# A nanobody at the strand edge of a WxcM-like protein

An isoleucine near the N terminus of the target, a WxcM-like protein from Arcicella, lies at the center of this site. It belongs to a strand that offers a partner both hydrophobic side chains and backbone groups free to hydrogen-bond. The binder is a nanobody of 126 residues. All structures and binding effects described here come from calculation, not experiment.

Target sequence, possibly one domain of the protein: MAKLIILPQFIDERGELTVVENLFPHNYKSVCFIKNADGFVRERESKKKSHQALICINGSVDVSVKLNGKIQTYTLSSSNQCLLLKPEEWNILDNFKNNAILLVASNENYAIGDL

Starting nanobody: EVQLQASGGGLVQAGGSLRLSCAASGRTSSIYATAWFRQAPGKEREFVTAIDWNGRVISYTDSVKGRFTISRDNAKNTVYLEMNSLKPEDTAVYYCATRTKQKAFYLEEAEEYDYWGQGTQVTVSS

Predicted structure:
């Protein structure tokens, strides 16, 4: 089951600092960025053992996750929101808006077709 | 050492409105997020909405989107829940809760919140 986590974020006149740490039982092995994706849809299935953390660091994106035949949609619209996806969870990335930049961190190396 | 007082509940007809208040006292500068949870009779407590320490609304549960609005008044150390277009299924005891630890946390898990107010009853008649 996907879980929404709130990350520590520190804001002052120099900007925003958001900290991503200790999200998985294993080390991070890859970080990917999706940008310039407004108007496109991505349908994905996480790899068998892959945990992924999704963070929309600019703009917004909707993430729909299939759970026992039901679809639950999360809107990531703040950089302190992190959606954790379990292995083999089907999901759709949709509705990228406002020059969205979606960061995807994983405990597995990237393979062609993962995103 | 944060104390929370939830208020503003009552009886209202379907389609009506209420405004809940969650007044905080004590070490209020340590508050990282404030959430509203609700519990209907015979059901588990459920997440409704939350606002972070910067005044940004974090999330609304699907059943209240477009009808409920969370806001914060820093001068009064008070978080509000404006509830409009109320339905009988909104009937519940509403609790406010705060998170004071500066670590990543699961937004919708009641166990992540370390200080809780006493509930305020909202009853929506059909």
């Amino acid at each position: 089951m996907a879980k929404l986590i709130i990350l520590p974020q520190f804001i002052d006149e120099r900007g925003e600092l958001t900290v991503v740490e200790n999200l998985f039982p294993h080390n991070y092995k890859s970080v990917c960025f999706i940008k310039n994706a407004d108007g496109f849809v991505r349908e994905r299935e996480s790899k068998k053992k892959s945990h992924q953390a999704l963070i929309c660091i600019n703009g917004s994106v909707d993430v729909s996750v299939k759970l026992n035949g039901k679809i639950q949609t999360y809107t990531l619209s703040s950089s302190n929101q992190c959606l954790l996806l379990k292995p083999e969870e089907w999901n759709i990335l949709d509705n990228f808006k406002n020059n969205a930049i979606l960061l995807v961190a994983s405990n597995e190396n990237y393979a062609i077709g993962d995103l | 050492e944060v104390q929370l007082q939830a208020s503003g509940g009552g009886l209202v007809q379907a389609g009506g409105s209420l405004r809940l208040s969650c007044a905080a006292s004590g070490r209020t500068s340590s508050i990282y997020a404030t959430a509203w949870f609700r519990q209907a009779p015979g059901k588990e407590r459920e997440f409704v909405t939350a606002i972070d320490w910067n005044g940004r609304v974090i999330s609304y549960t699907d059943s209240v989107k477009g009808r409920f609005t969370i806001s914060r008044d820093n001068a009064k150390n008070t978080v509000y829940l404006e509830m409009n277009s109320l339905k009988p299924e909104d009937t519940a005891v509403y609790y406010c809760a705060t998170r004071t630890k500066q670590k990543a946390f699961y937004l919708e898990e009641a166990e992540e919140y370390d200080y809780w107010g006493q509930g305020t009853q909202v009853t929506v008649s059909s």

Residues are numbered sequentially along each chain, without an antibody numbering scheme. The isoleucine is the target's I6. The binder's CDR3 runs alongside it, while CDR2 covers its side chain and reaches nearby polar residues, with the binder's R56 forming a salt bridge to the target's E16. Each design mutates the baseline, meaning the best binder so far, and is compared with it.

## The residues around target I6

The first design carries L107F in CDR3. The original leucine pairs its backbone with the target's L4 and packs against L4 and I6. Predicted affinity is lower, and the baseline stays. The complex cannot be modelled with confidence, so whether the larger ring disturbs the strand pairing remains open.

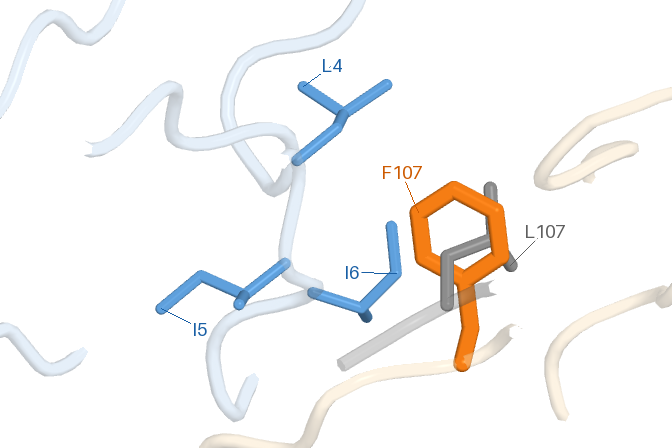
L107F beside target L4, I5 and I6, with the old side chain in gray, the new one in orange and target residues in blue. Here and below, any dashes link polar atoms that lie close in one sampled model; the discussion ignores those that don't recur across predictions.

D52L+I58A alters CDR2, where D52 hydrogen-bonds to the target's N80, and I58 rests on I6 while its backbone bonds to Q81. Predicted affinity is about the same, and the mutations are not kept. A58 retains the backbone bond but no longer packs on I6, which L52 now does. One hydrophobic contact may be substituting for the other.

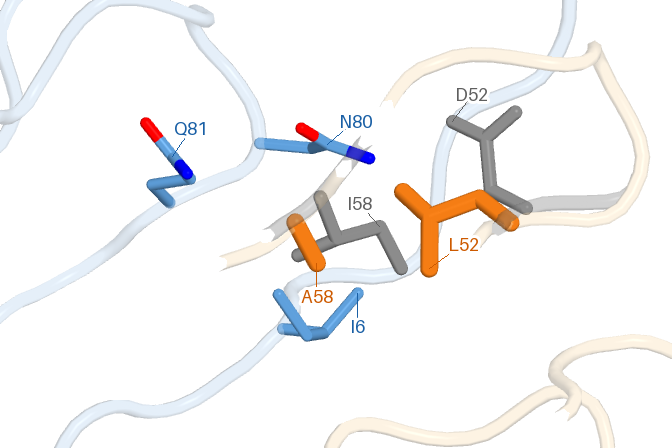
D52L+I58A with target I6, N80 and Q81.

W53L+I58R+Q102Y involves both loops. W53 lies against the target's Q9 and bonds to its backbone, I58 covers I6, and Q102 only grazes P8 and F10. The calculation strongly disfavors this design. No reliable pose emerges. Losing the indole or placing a charge beside I6 could each be costly, but the effects cannot be separated.

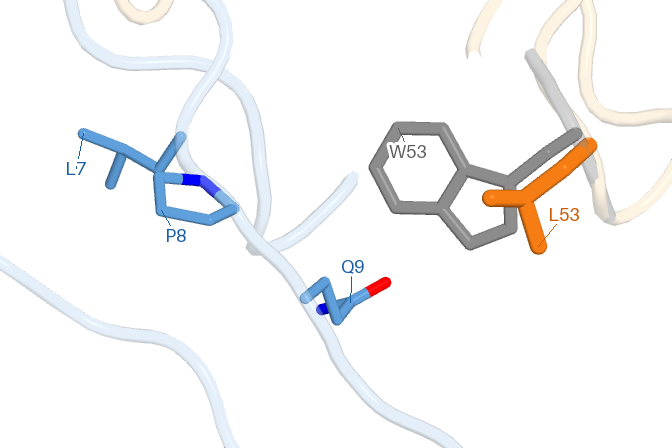
W53L laid onto the baseline pose, near target L7, P8 and Q9.

F105S+Y106F changes neighboring aromatics in CDR3. F105 pairs its backbone with the target's I6 and packs on it, while Y106 lies over K3 and I5. The design is predicted to bind much more weakly. Its placement is uncertain. Serine removes far more nonpolar surface than the loss of a tyrosine hydroxyl could, making F105S the likelier cause, though neither mutation is tested alone.

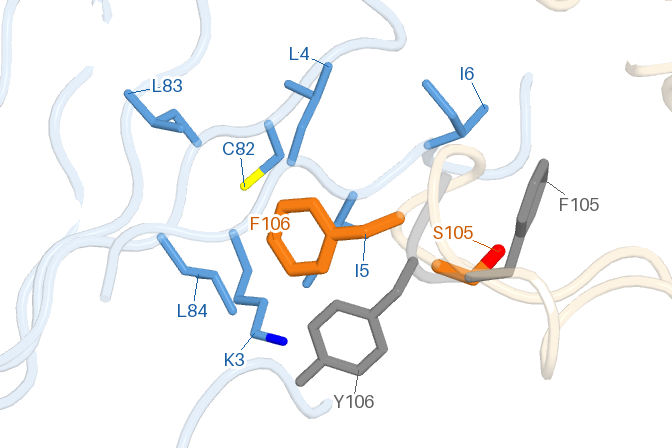
F105S+Y106F laid onto the baseline pose, with target K3 to I6 and C82 to L84.

D52S+W53F+Y106R replaces the binder's partners for target N80, for Q9, and for K3 and I5, respectively. Predicted affinity decreases sharply, and the model offers no trustworthy arrangement. Phenylalanine lacks tryptophan's hydrogen-bond donor, and arginine would bring a positive charge toward the target's K3. Either might contribute.

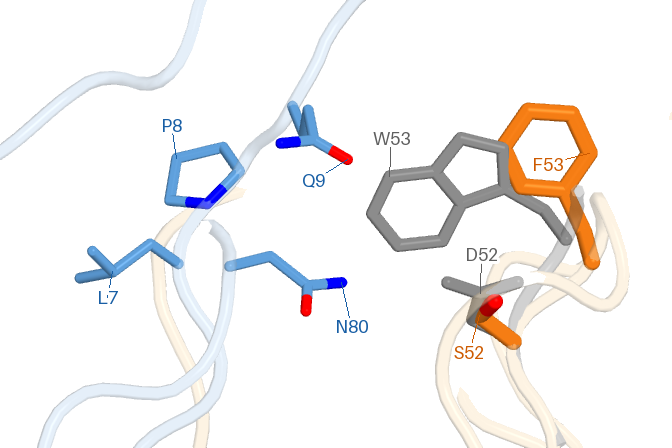
D52S and W53F laid onto the baseline pose, near target L7, P8, Q9 and N80.

D52E lengthens the side chain that bonds to the target's N80 by one methylene. The result is a far poorer predicted binder, without a dependable pose. Since the charge is unchanged, geometry is the probable cause: a carboxylate carried farther out may sit badly between the target's N80 and nonpolar I6.

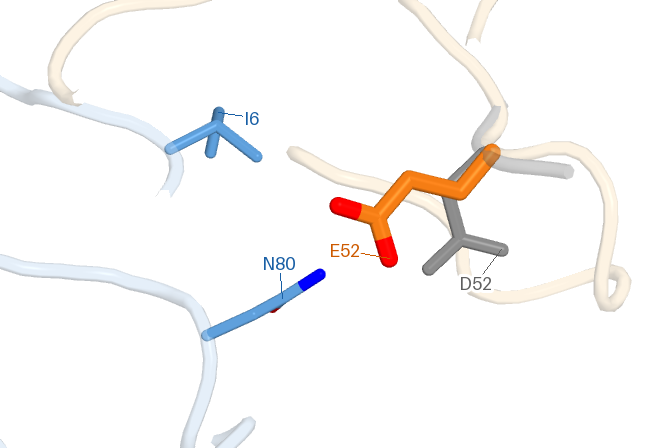
D52E laid onto the baseline pose, beside target I6 and N80.

D52S+L107F combines mutations at the aspartate that bonds to target N80 and the leucine that lies on L4 and I6. Predicted affinity is essentially unchanged, so the baseline stands. S52 makes no lasting contact, while F107 keeps both the backbone bond and the packing of leucine. The bond to N80 thus appears dispensable here. The contacts do not explain why phenylalanine is tolerated in this pair but disfavored alone.

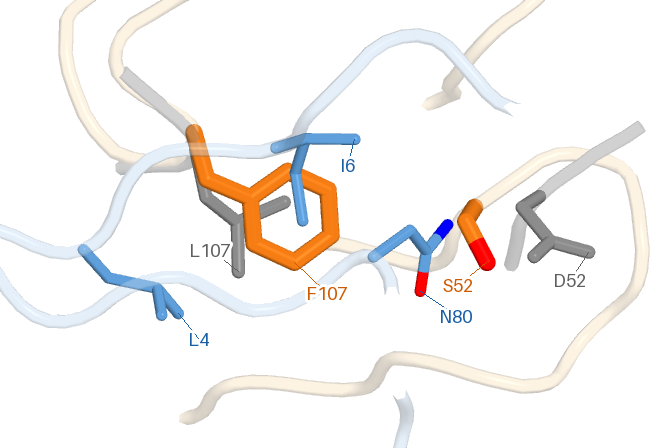
D52S+L107F with target L4, I6 and N80.

## CDR3 along the target's first strand and loop

K103N shortens a lysine that only brushes the target's I6, P8 and E21. Predicted affinity is much lower, and the binder finds no convincing position. Such light contacts hardly account for the loss, which suggests that residue 103 influences the shape of CDR3.

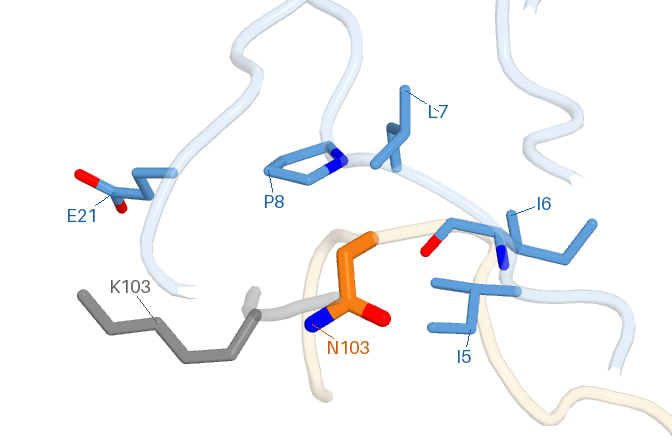
K103N laid onto the baseline pose, near target I5 to P8 and E21.

K103H+Y106M+L107I changes that same lysine, the tyrosine over target K3 and I5, and the leucine paired with L4. This combination is disfavored by the calculation. The pose is again unresolved. Methionine gives up a flat ring and isoleucine branches next to the backbone, but no single mutation can be blamed.

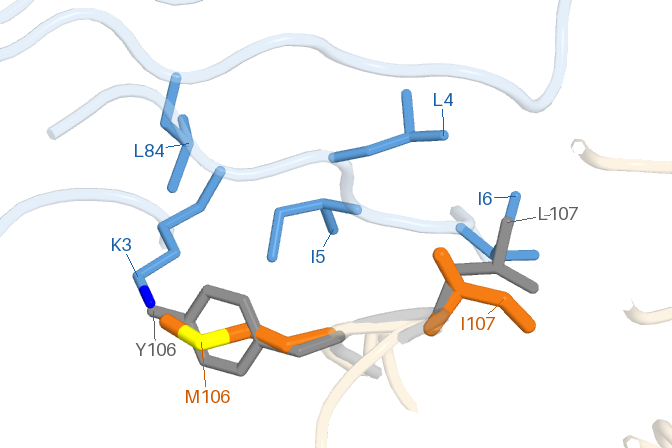
Y106M and L107I with target K3 to I6 and L84.

F105W enlarges the ring that packs on the target's I6, at a residue whose backbone also pairs with I6. Predicted affinity holds about level, and phenylalanine is retained. W105 preserves both interactions, although the binder's D52 loses its bond to target N80. The position seems to accept a larger aromatic without profiting from it.

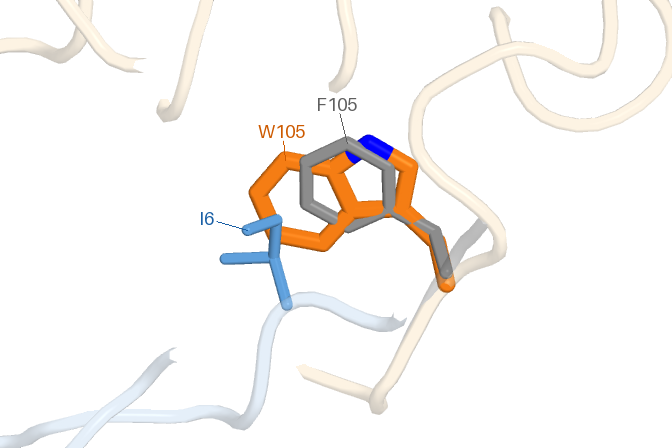
F105W against target I6.

Q102N+K103E shortens the glutamine that skims target P8 and F10 and reverses the charge of the lysine near I6, P8 and E21. This design is predicted to bind more tightly and becomes the baseline. N102 packs on P8 and hydrogen-bonds to the backbone of Q9, while E103 touches I6 and P8 only lightly. The shorter amide plausibly fits the target loop better, though glutamate may help to position it and the credit belongs to the pair.

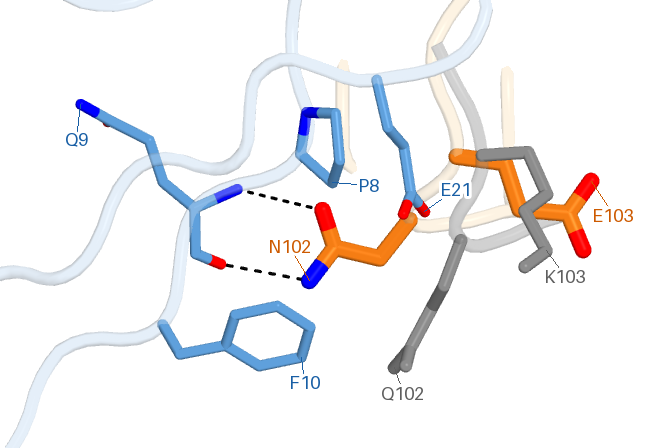
Q102N+K103E with target P8, Q9, F10 and E21.

D52N+L107I neutralizes the aspartate bonded to target N80 and moves the branch point of the leucine that pairs with L4 and packs on L4 and I6. Predicted affinity decreases, and neither mutation is kept. N52 makes only glancing contact with I6 and N80. I107 still packs on L4 and I6 but loses the backbone bond. Because earlier designs give up the N80 bond at little cost, weakened strand pairing is the more plausible explanation.

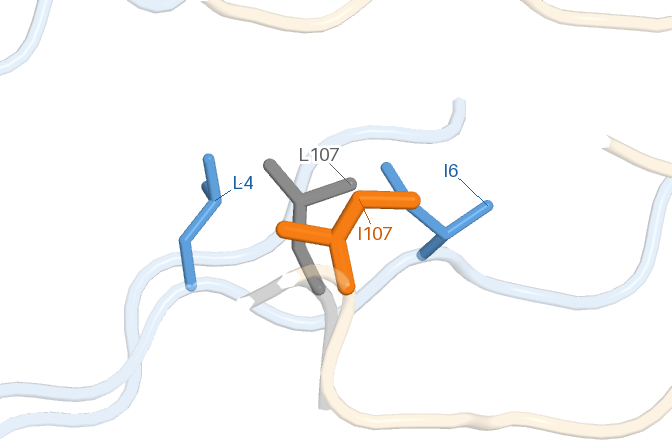
L107I beside target L4 and I6.

## The binder's loops behind the contact surface

Y32I+A33V+R99H changes two CDR1 residues and one at the base of CDR3, none in steady contact with the target. The calculation favors this design, which becomes the new baseline. The new side chains also stay clear of the target, so contacts do not explain the gain. Altered packing within the nanobody may support its binding loops.

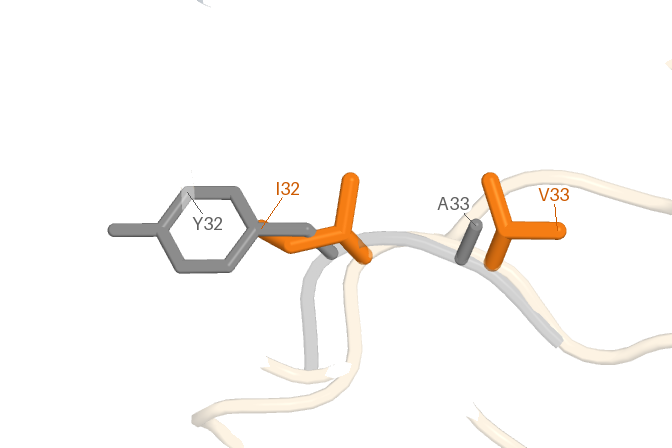
Y32I and A33V, with no target residue close enough to be drawn.

E103G removes a side chain that lightly touches the target's I6, L7 and P8. Predicted affinity falls steeply, and glutamate stays. G103 still grazes I6 and P8, and the binder's A104 gains packing on L7, but N102 loses its packing on P8 and F10 and its bond to the Q9 backbone. Glycine probably lets the loop shift, which agrees with the structural role suggested by K103N.

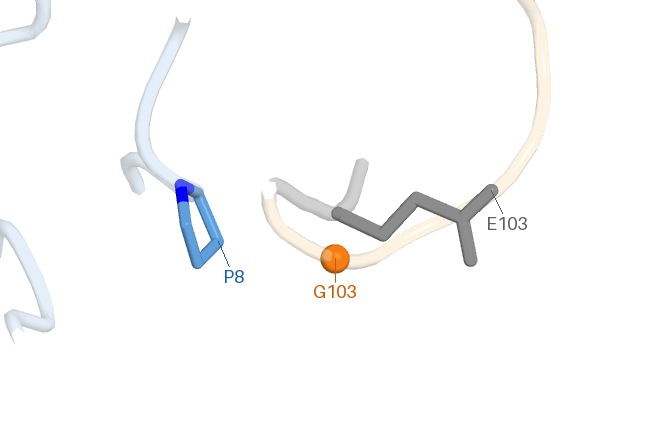
E103G near target P8.

## CDR2 between target I6 and Q81

I58L rearranges a side chain that, in the current baseline, packs on the target's I6 and Q81. Predicted affinity is higher, and the mutation is carried forward. L58 stays on I6 and its backbone bonds to Q81, while the binder's D52 recovers a bond to N80 that had lapsed in the baseline. Moving the branch away from the backbone may let CDR2 settle more closely against the target.

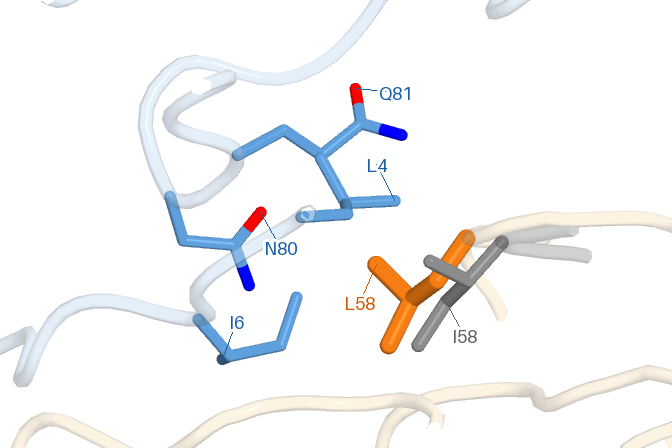
I58L with target L4, I6, N80 and Q81.

## The assembled interface

The best design overall carries Y32I+A33V+I58L+R99H+Q102N+K103E. It is predicted to bind much more tightly than the starting nanobody, and its interface is modelled with confidence.

Final nanobody: EVQLQASGGGLVQAGGSLRLSCAASGRTSSIIVTAWFRQAPGKEREFVTAIDWNGRVLSYTDSVKGRFTISRDNAKNTVYLEMNSLKPEDTAVYYCATHTKNEAFYLEEAEEYDYWGQGTQVTVSS

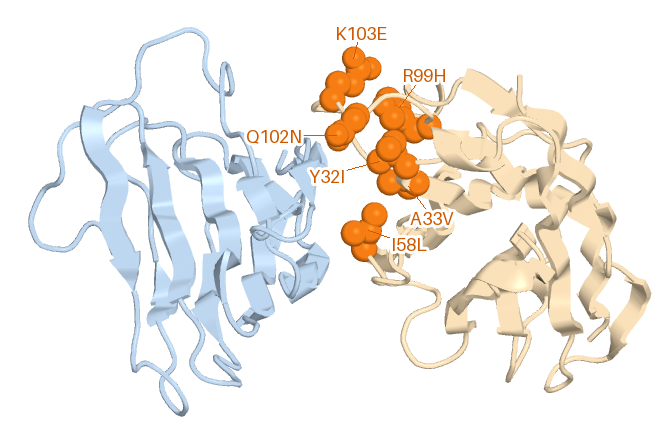
The final complex, with the target in pale blue, the binder in pale orange and side chains that differ from the start as orange spheres.

The predictions favor a binder that pairs its backbone with the target's L4 and I6 and covers their side chains with nonpolar ones. In CDR3, this means an aromatic at 105, leucine at 107, and tyrosine at 106 over the target's K3 and I5. Asparagine at 102, accompanied by glutamate at 103, extends the interface to the target's P8 and Q9.

In CDR2, the calculations favor leucine at 58 on the target's I6, with aspartate at 52 making a seemingly optional bond to N80. In the final model, the binder's W53 packs on I11, R56 engages Q9, S78 and E16, and framework K65 bonds to the backbone of T73, although R56 and K65 are never varied. Away from the target, the binder's I32, V33 and H99 are favored as a group.

The clearest mutations to avoid, by prediction, are glutamate at 52 and asparagine or glycine at 103. Replacing W53 or Y106, or introducing serine at 105, arginine at 58 or isoleucine at 107, is disfavored in every combination tried, though none of these changes is isolated.